The target is a protein of the MAPEG family (membrane-associated proteins in eicosanoid and glutathione metabolism) from Agaricomycetes: MPVTLSSPLSLYSIPVVWFIAFVNAPLRTSYITKVAGRFNNADPRGNVKRLLEKNPEAGARAARMEAANANGNEILPLWAAAVLAGNYAGLENKTLNVCSAAFIALRALYNYIYVNQKTHSQGNLRTITWFAGVFIPLGLLIKAANKVLAGDL

The starting design is a 63-residue minibinder: DIKEIRKKLKKKLYKILEKLYNKFKKEVKDDDDDGDDDSDKKITLKIMKLIKKIYAAVINVLF

The two are predicted to dock like this:
């Protein structure tokens, strides 16, 4: 059976978005181990601070990996709610699928930009990407709410 | 006529998106931070162009 933009695919985006956020944690641990020679698992949250003291550039990169993971965990409930509400309200699968693909792409781009940023304009690009990633789930939530209010269930 | 209001809002959002892209493009051109080179600026602008396309697709299906 062929998969199209009309197929009900948006629920798959929830675990994908989770994975995009999750992957920053093992990447951070691997990076710290590579540049510092070890990762202190007895005090896992202290590793970035210690690396910052000894190698500020490497520590800053590890800190950005931690921040990207935390940001992804913060936004995941909003995204999950938007997808569930959109499906509950019966929004068109084309709408849900385009928004899901867009959100996945923007979250992956956000991680890339944040971890690798070197310039002020790249930091502004991160902020632009972050804003887009928030407005998609809110747009879906509002559209779902409007459809429910109109009695279309 | 709700349909006409949505059409006007969609056009306004596309116009705002184009202005944001042009403002960012000028910002990248004027950026004099250390470590910038033509390759980094080119990649940054390619990513912004992709983000603009993604925003446009979202506006099309939400509004």
């Amino acid at each position: 059976m062929p998969v199209t933009l009309s197929s009900p695919l948006s629920l798959y985006s929830i675990p994908v978005v989770w994975f995009i956020a999750f992957v920053n944690a093992p990447l951070r641990t691997s990076y710290i181990t590579k540049v510092a020679g070890r990762f202190n698992n007895a005090d896992p949250r202290g590793n970035v601070k210690r690396l910052l003291e000894k190698n500020p550039e490497a520590g800053a990169r590890a800190a950005r990996m931690e921040a990207a993971n935390a940001n992804g965990n913060e936004i995941l409930p909003l995204w999950a709610a938007a997808v569930l509400a959109g499906n509950y309200a019966g929004l068109e699968n084309k709408t849900l699928n385009v928004c899901s693909a867009a959100f996945i792409a923007l979250r992956a781009l956000y991680n890339y930009i944040y971890v690798n940023q070197k310039t002020h304009s790249q930091g502004n690009l991160r902020t632009i990407t972050w804003f887009a990633g928030v407005f998609i789930p809110l747009g879906l939530l509002i559209k779902a709410a409007n459809k429910v209010l109109a009695g279309d269930l | 006529d709700i349909k006409e209001i949505r059409k006007k809002l969609k056009k306004k959002l596309y116009k705002i998106l184009e202005k944001l892209y042009n403002k960012f493009k000028k910002e990248v051109k004027d950026d004099d931070d250390d470590g910038d080179d033509d390759s980094d600026k080119k990649i940054t602008l390619k990513i912004m162009k992709l983000i603009k396309k993604i925003y446009a697709a979202v506006i099309n299906v939400l509004f």

The site is a mostly helical, hydrophobic surface lined by target residues such as A102, L106, L125, I128 and I136, with a polar patch from K118 to N124. The binder lays its second helix along the hydrophobic stretch, while its first helix and acidic connecting loop cover I128 and the polar patch. Every residue numbered 94 or above here is the target's; the rest are the binder's.

All structures are computed, and each outcome is a prediction from scoring the modeled interface, not a measurement. Each mutant is compared with its parent, the best design up to that point.

K29L/D31E/A57E/V61A leaves predicted binding essentially unchanged, so the parent stays. E31 still hydrogen-bonds to S121 and picks up the H120 backbone, which D33 releases. A61 keeps V98, position 29 has no stable partner, and position 57 only grazes V98 before and after.

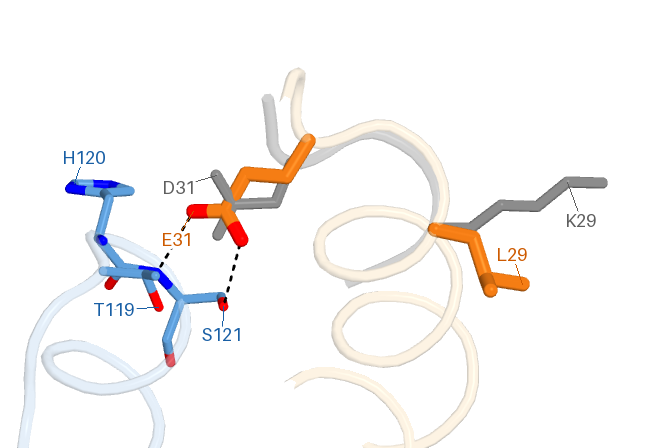
D31E and K29L with target T119, H120 and S121; old side chains are gray, new ones orange and target residues blue. Only one of the repeated predictions is pictured each time, with dashes for its possible hydrogen bonds; the description keeps to bonds found in a majority of the models.

D33Y/I47E/M48Y/V61S is expected to reduce affinity sharply. I47 lies against Y112 and L125, whereas glutamate keeps only L125, and a charge against leucine is a plausible cost. Y33 also loses the H120 backbone bond and S61 the packing on T95, while Y48 retains methionine's partners, so no single culprit is established.

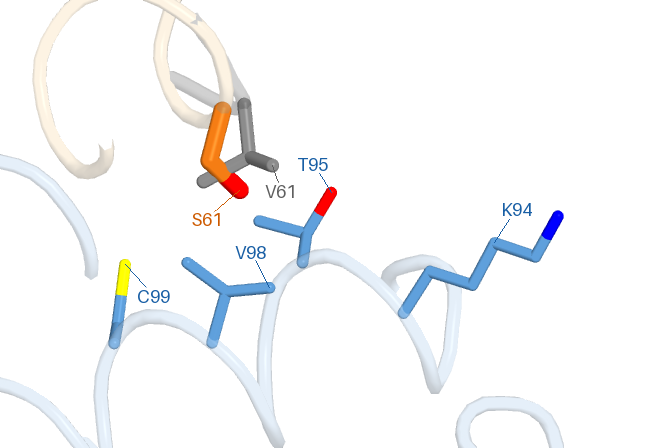
V61S with target K94, T95, V98 and C99.

V61A alone is predicted to be tolerated, without a gain, and is not kept. Valine rests on T95 and V98; alanine keeps V98 and bonds to T95 through its backbone. A branched side chain appears dispensable here.

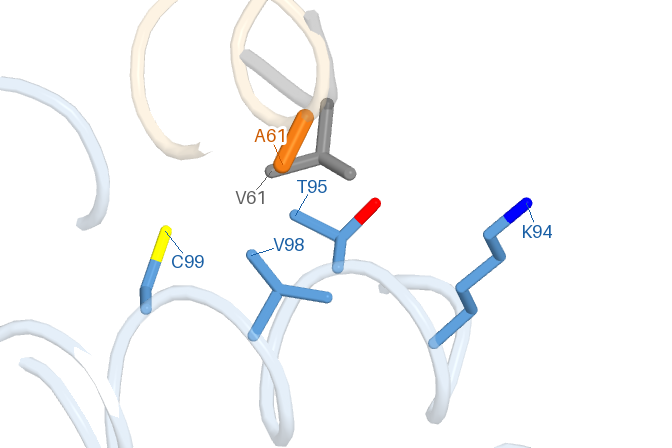
V61A beside target K94, T95, V98 and C99.

For E27N, the predicted effect is neutral. The shorter side chain gives up its hydrogen bond and packing with N124 and merely brushes S121. F24 now touches N124 and the V61 backbone bonds to T95, which may compensate.

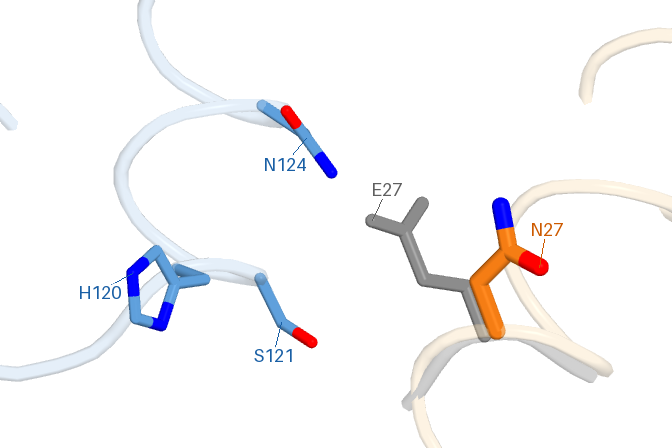
E27N with target H120, S121 and N124.

F24W/D36E/M48D/I51M is predicted to be severely damaging. The mutant cannot be placed reliably on the target, so there are no new contacts to read. In the parent, F24, M48 and I51 converge on L125, and altering all three, one to a charged aspartate, probably disrupts that hydrophobic cluster.

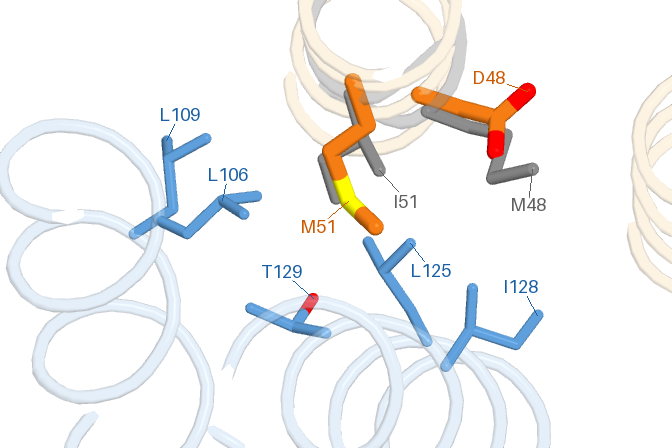
I51M and M48D with target L106, L109, L125, I128 and T129.

Y55M is expected to enhance affinity, and this mutant becomes the parent. Tyrosine touches A132 and hydrogen-bonds to the backbone of I128 and A132. Methionine forgoes those bonds and spreads over A132, F135 and I136. Elsewhere, I51 leaves L125 and the V61 backbone bonds to T95. This lone substitution suggests that the patch suits a flexible nonpolar chain better than a rigid ring with a hydroxyl.

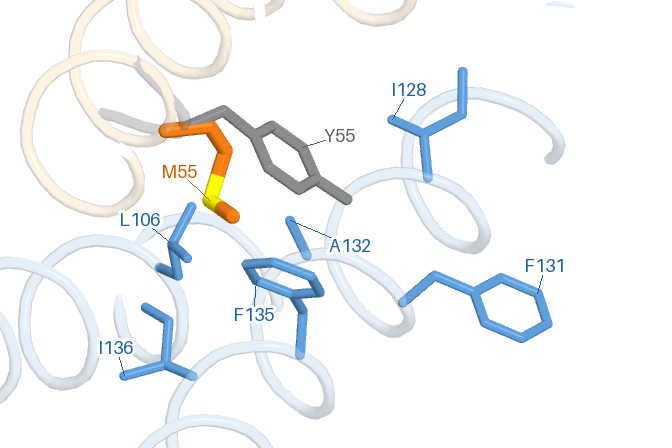
Y55M among target L106, I128, F131, A132, F135 and I136.

With D33T/D34P/I43E/V61S, predicted binding is improved, and all four substitutions pass into the new parent. I43 has no lasting partner, but E43 hydrogen-bonds to Y112. T33 keeps T119 while losing the H120 backbone, and D31 gains a bond to T119. P34 makes no stable contact, though it may stiffen the loop. S61 retains V98 and the backbone bond to T95. The new polar bonds are a reasonable explanation, but the credit cannot be divided.

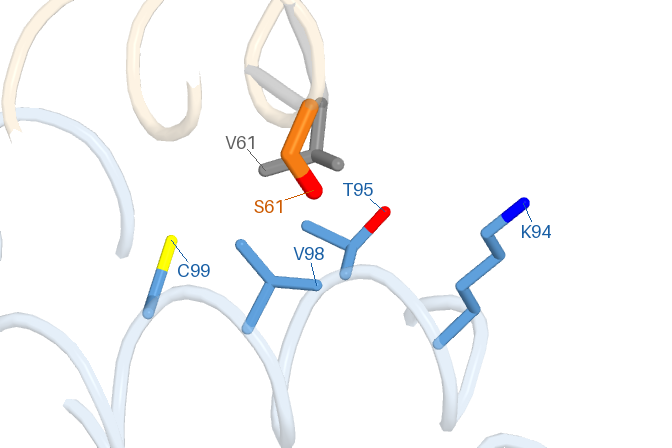
V61S with target K94, T95, V98 and C99.

F24Y is level with the parent by the score and is not adopted. The ring stays on S121, L125 and I128, adding a hydrogen bond to the S121 backbone but leaving N124. The bond may only repay the cost of taking a hydroxyl out of water.

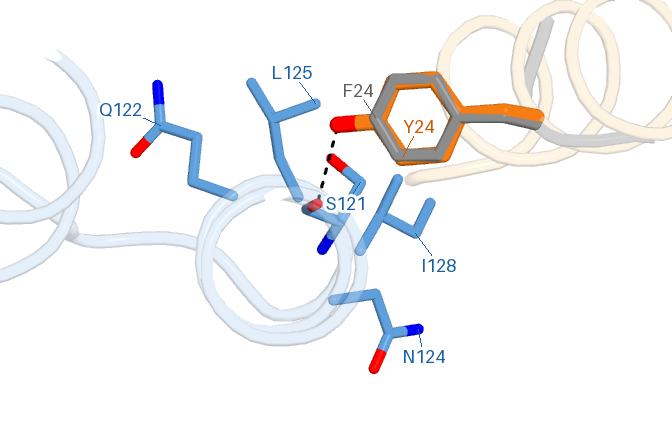
F24Y with target S121, Q122, N124, L125 and I128.

The predicted effect of F24V/D31E/M48E/F63G is strongly negative. Valine retains only I128 from the ring's broad footprint, and E48 loses I128 while putting a charge against L125. E31 holds neither T119 nor S121, and the T33–T119 and T44–Q122 contacts disappear; position 63 remains marginal. Since D31E is tolerated in an earlier background, the loop may be letting go because the neighboring packing has weakened.

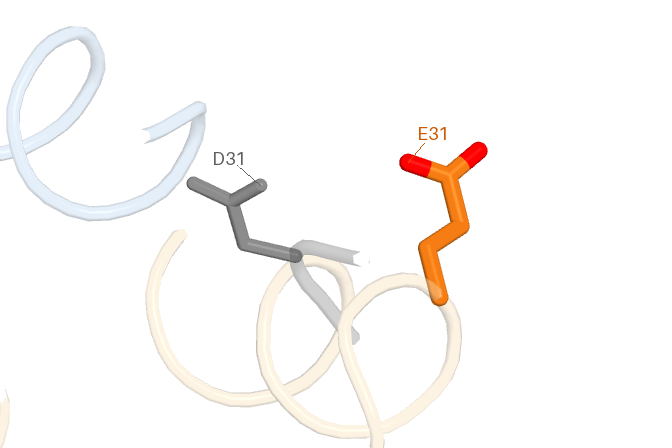
D31E with the parent laid onto the new pose; no target residue is near enough to draw.

M48I/I54A/S61T/L62Y is far inferior by the score. I48 no longer reaches I128, A54 no longer reaches L106, and I47 shifts from L125 to L109. Meanwhile T61 adds packing on T95, and Y62 broadens leucine's footprint and bonds to the backbone of I136 and L140. Extra contacts at the helix end apparently cannot offset thinner packing in the middle, although the bulky tyrosine could itself be a burden.

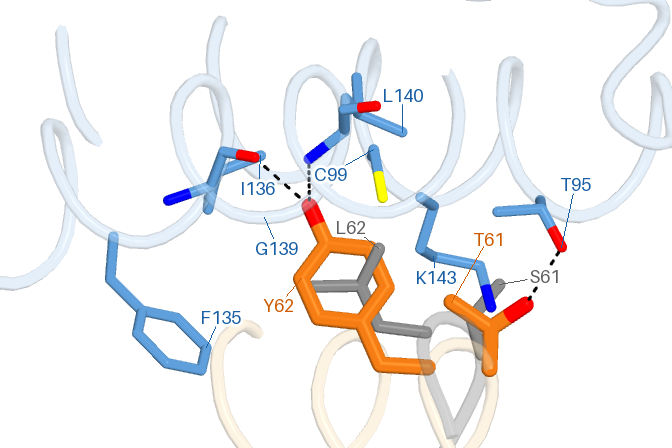
L62Y and S61T with target T95, C99, F135, I136, G139, L140 and K143.

D31S/T33I/E43K/I51F greatly reduces predicted binding. The new residues at 31, 33 and 43 all disengage, giving up S121, T119 and Y112. F51 adds I128 and A132 to isoleucine's L106 and T129, but F24 and M48 lose I128, and M55 loses I136. The larger ring may be propping its neighbors off the surface.

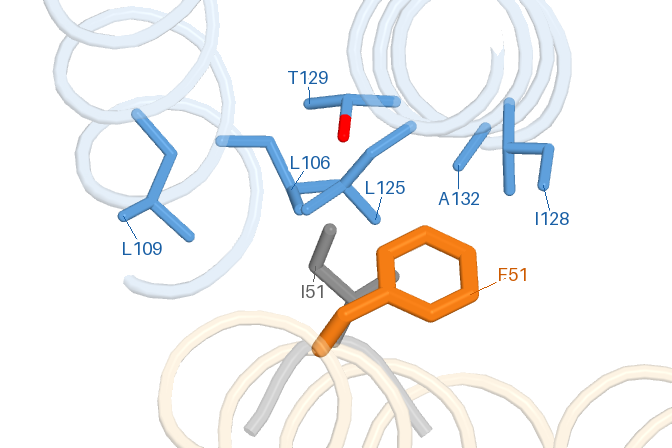
I51F among target L106, L109, L125, I128, T129 and A132.

L20M/F24Y/V28I/F63W is expected to reduce affinity. L20 rests on I128, whereas methionine finds no steady partner. Y24 makes the same contacts as in the neutral single mutant, and positions 28 and 63 still only skim the target, so the loss at position 20 is the likeliest cause.

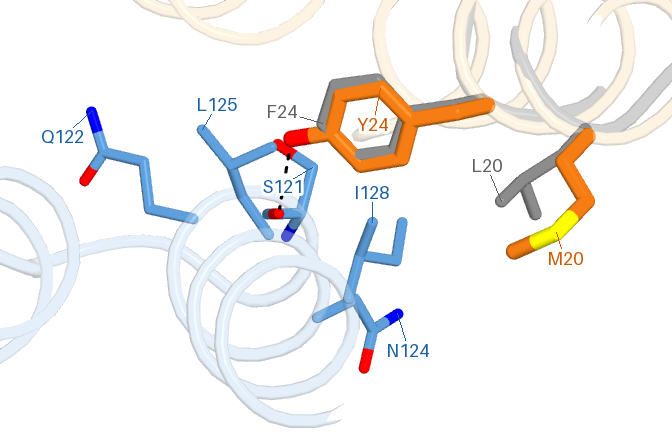
F24Y and L20M with target S121, Q122, N124, L125 and I128.

E27M/M48L/L50F/V58P is predicted to be highly damaging. M27 cannot keep the hydrogen bond to N124, L48 loses I128, and F50 hardly meets L109, where leucine sits well. P58 trades F135 for A102 while keeping I136. Proline also lacks the amide hydrogen a helix needs, so it may distort the main binding helix.

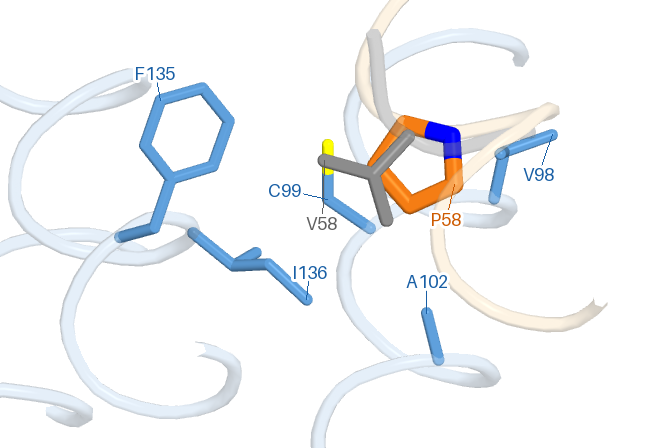
V58P with target V98, C99, A102, F135 and I136.

With Y14H, predicted binding is unchanged, and the parent is retained. Neither side chain engages the target from this position on the first helix, which fits the lack of effect.

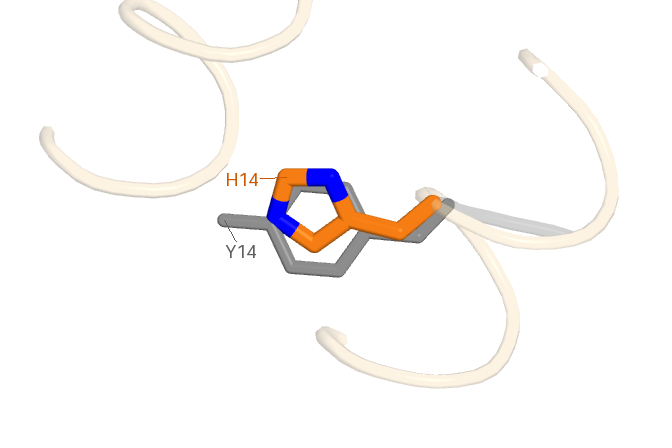
Y14H, with no target residue near enough to draw.

V28A/D31S/D40Y/S61T is inferior by the score. Y40 gains packing and a hydrogen bond with K118, T61 does likewise with T95, and position 28 stays peripheral. However, S31 drops aspartate's bonds to T119 and S121, and the E27–N124 bond, T33–T119 packing and T44–Q122 bond go too. That polar network seems worth more than the additions.

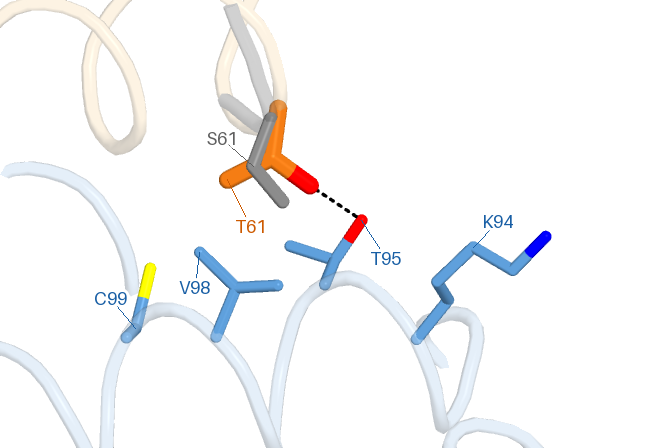
S61T beside target K94, T95, V98 and C99.

For F24L/D31A/I54M/V58K, the predicted effect is large and negative. K58 leaves valine's place on F135 and I136 for C99, bringing a charge to a nonpolar surface. A31 touches H120 but cannot make aspartate's hydrogen bonds, and the E43–Y112 and T44–Q122 bonds vanish. L24 exchanges S121 and L125 for T127, and M54 exchanges A102 for I136, suggesting that the whole binder has shifted.

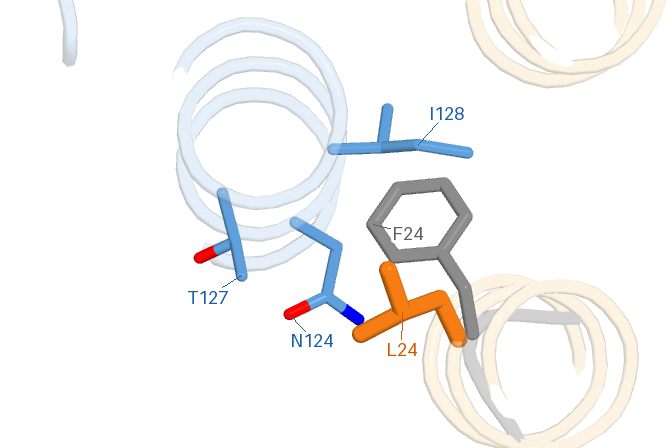
F24L with the parent laid onto the new pose, showing target N124, T127 and I128.

The best design overall carries D33T/D34P/I43E/Y55M/V61S, has a confidently modeled interface and is predicted to bind better than the start: DIKEIRKKLKKKLYKILEKLYNKFKKEVKDDDTPGDDDSDKKETLKIMKLIKKIMAAVINSLF

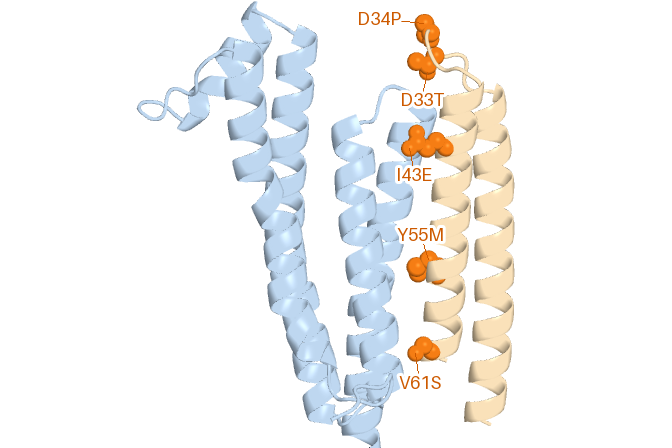
The final complex, with the target pale blue, the binder pale orange and side chains that differ from the start as orange spheres.

The predictions favor a binder with an unbroken nonpolar face on its second helix: I47 and M48 around target L125, then L50, I51 and I54 across L109, L106 and A102, M55 and V58 on F135 and I136, and L62 against C99, G139 and L140. Methionine over tyrosine at 55 is the only gain traced to one substitution. On the first helix, they favor L20 against I128 and either phenylalanine or tyrosine at 24.

At the polar end, the favored design offers hydrogen-bonding side chains: D31 to T119 and S121, E43 to Y112, and T44 to Q122. Positions 14, 27 and 61 allow some latitude. The things to avoid, inferred from combined substitutions, are charges at 47, 48 or 58, proline within the binding helix, smaller side chains at 24 or 54, and aromatic bulk at 50 or 51. M48 is also best left alone, since every mutant replacing it fares much worse in the models, though always alongside other changes.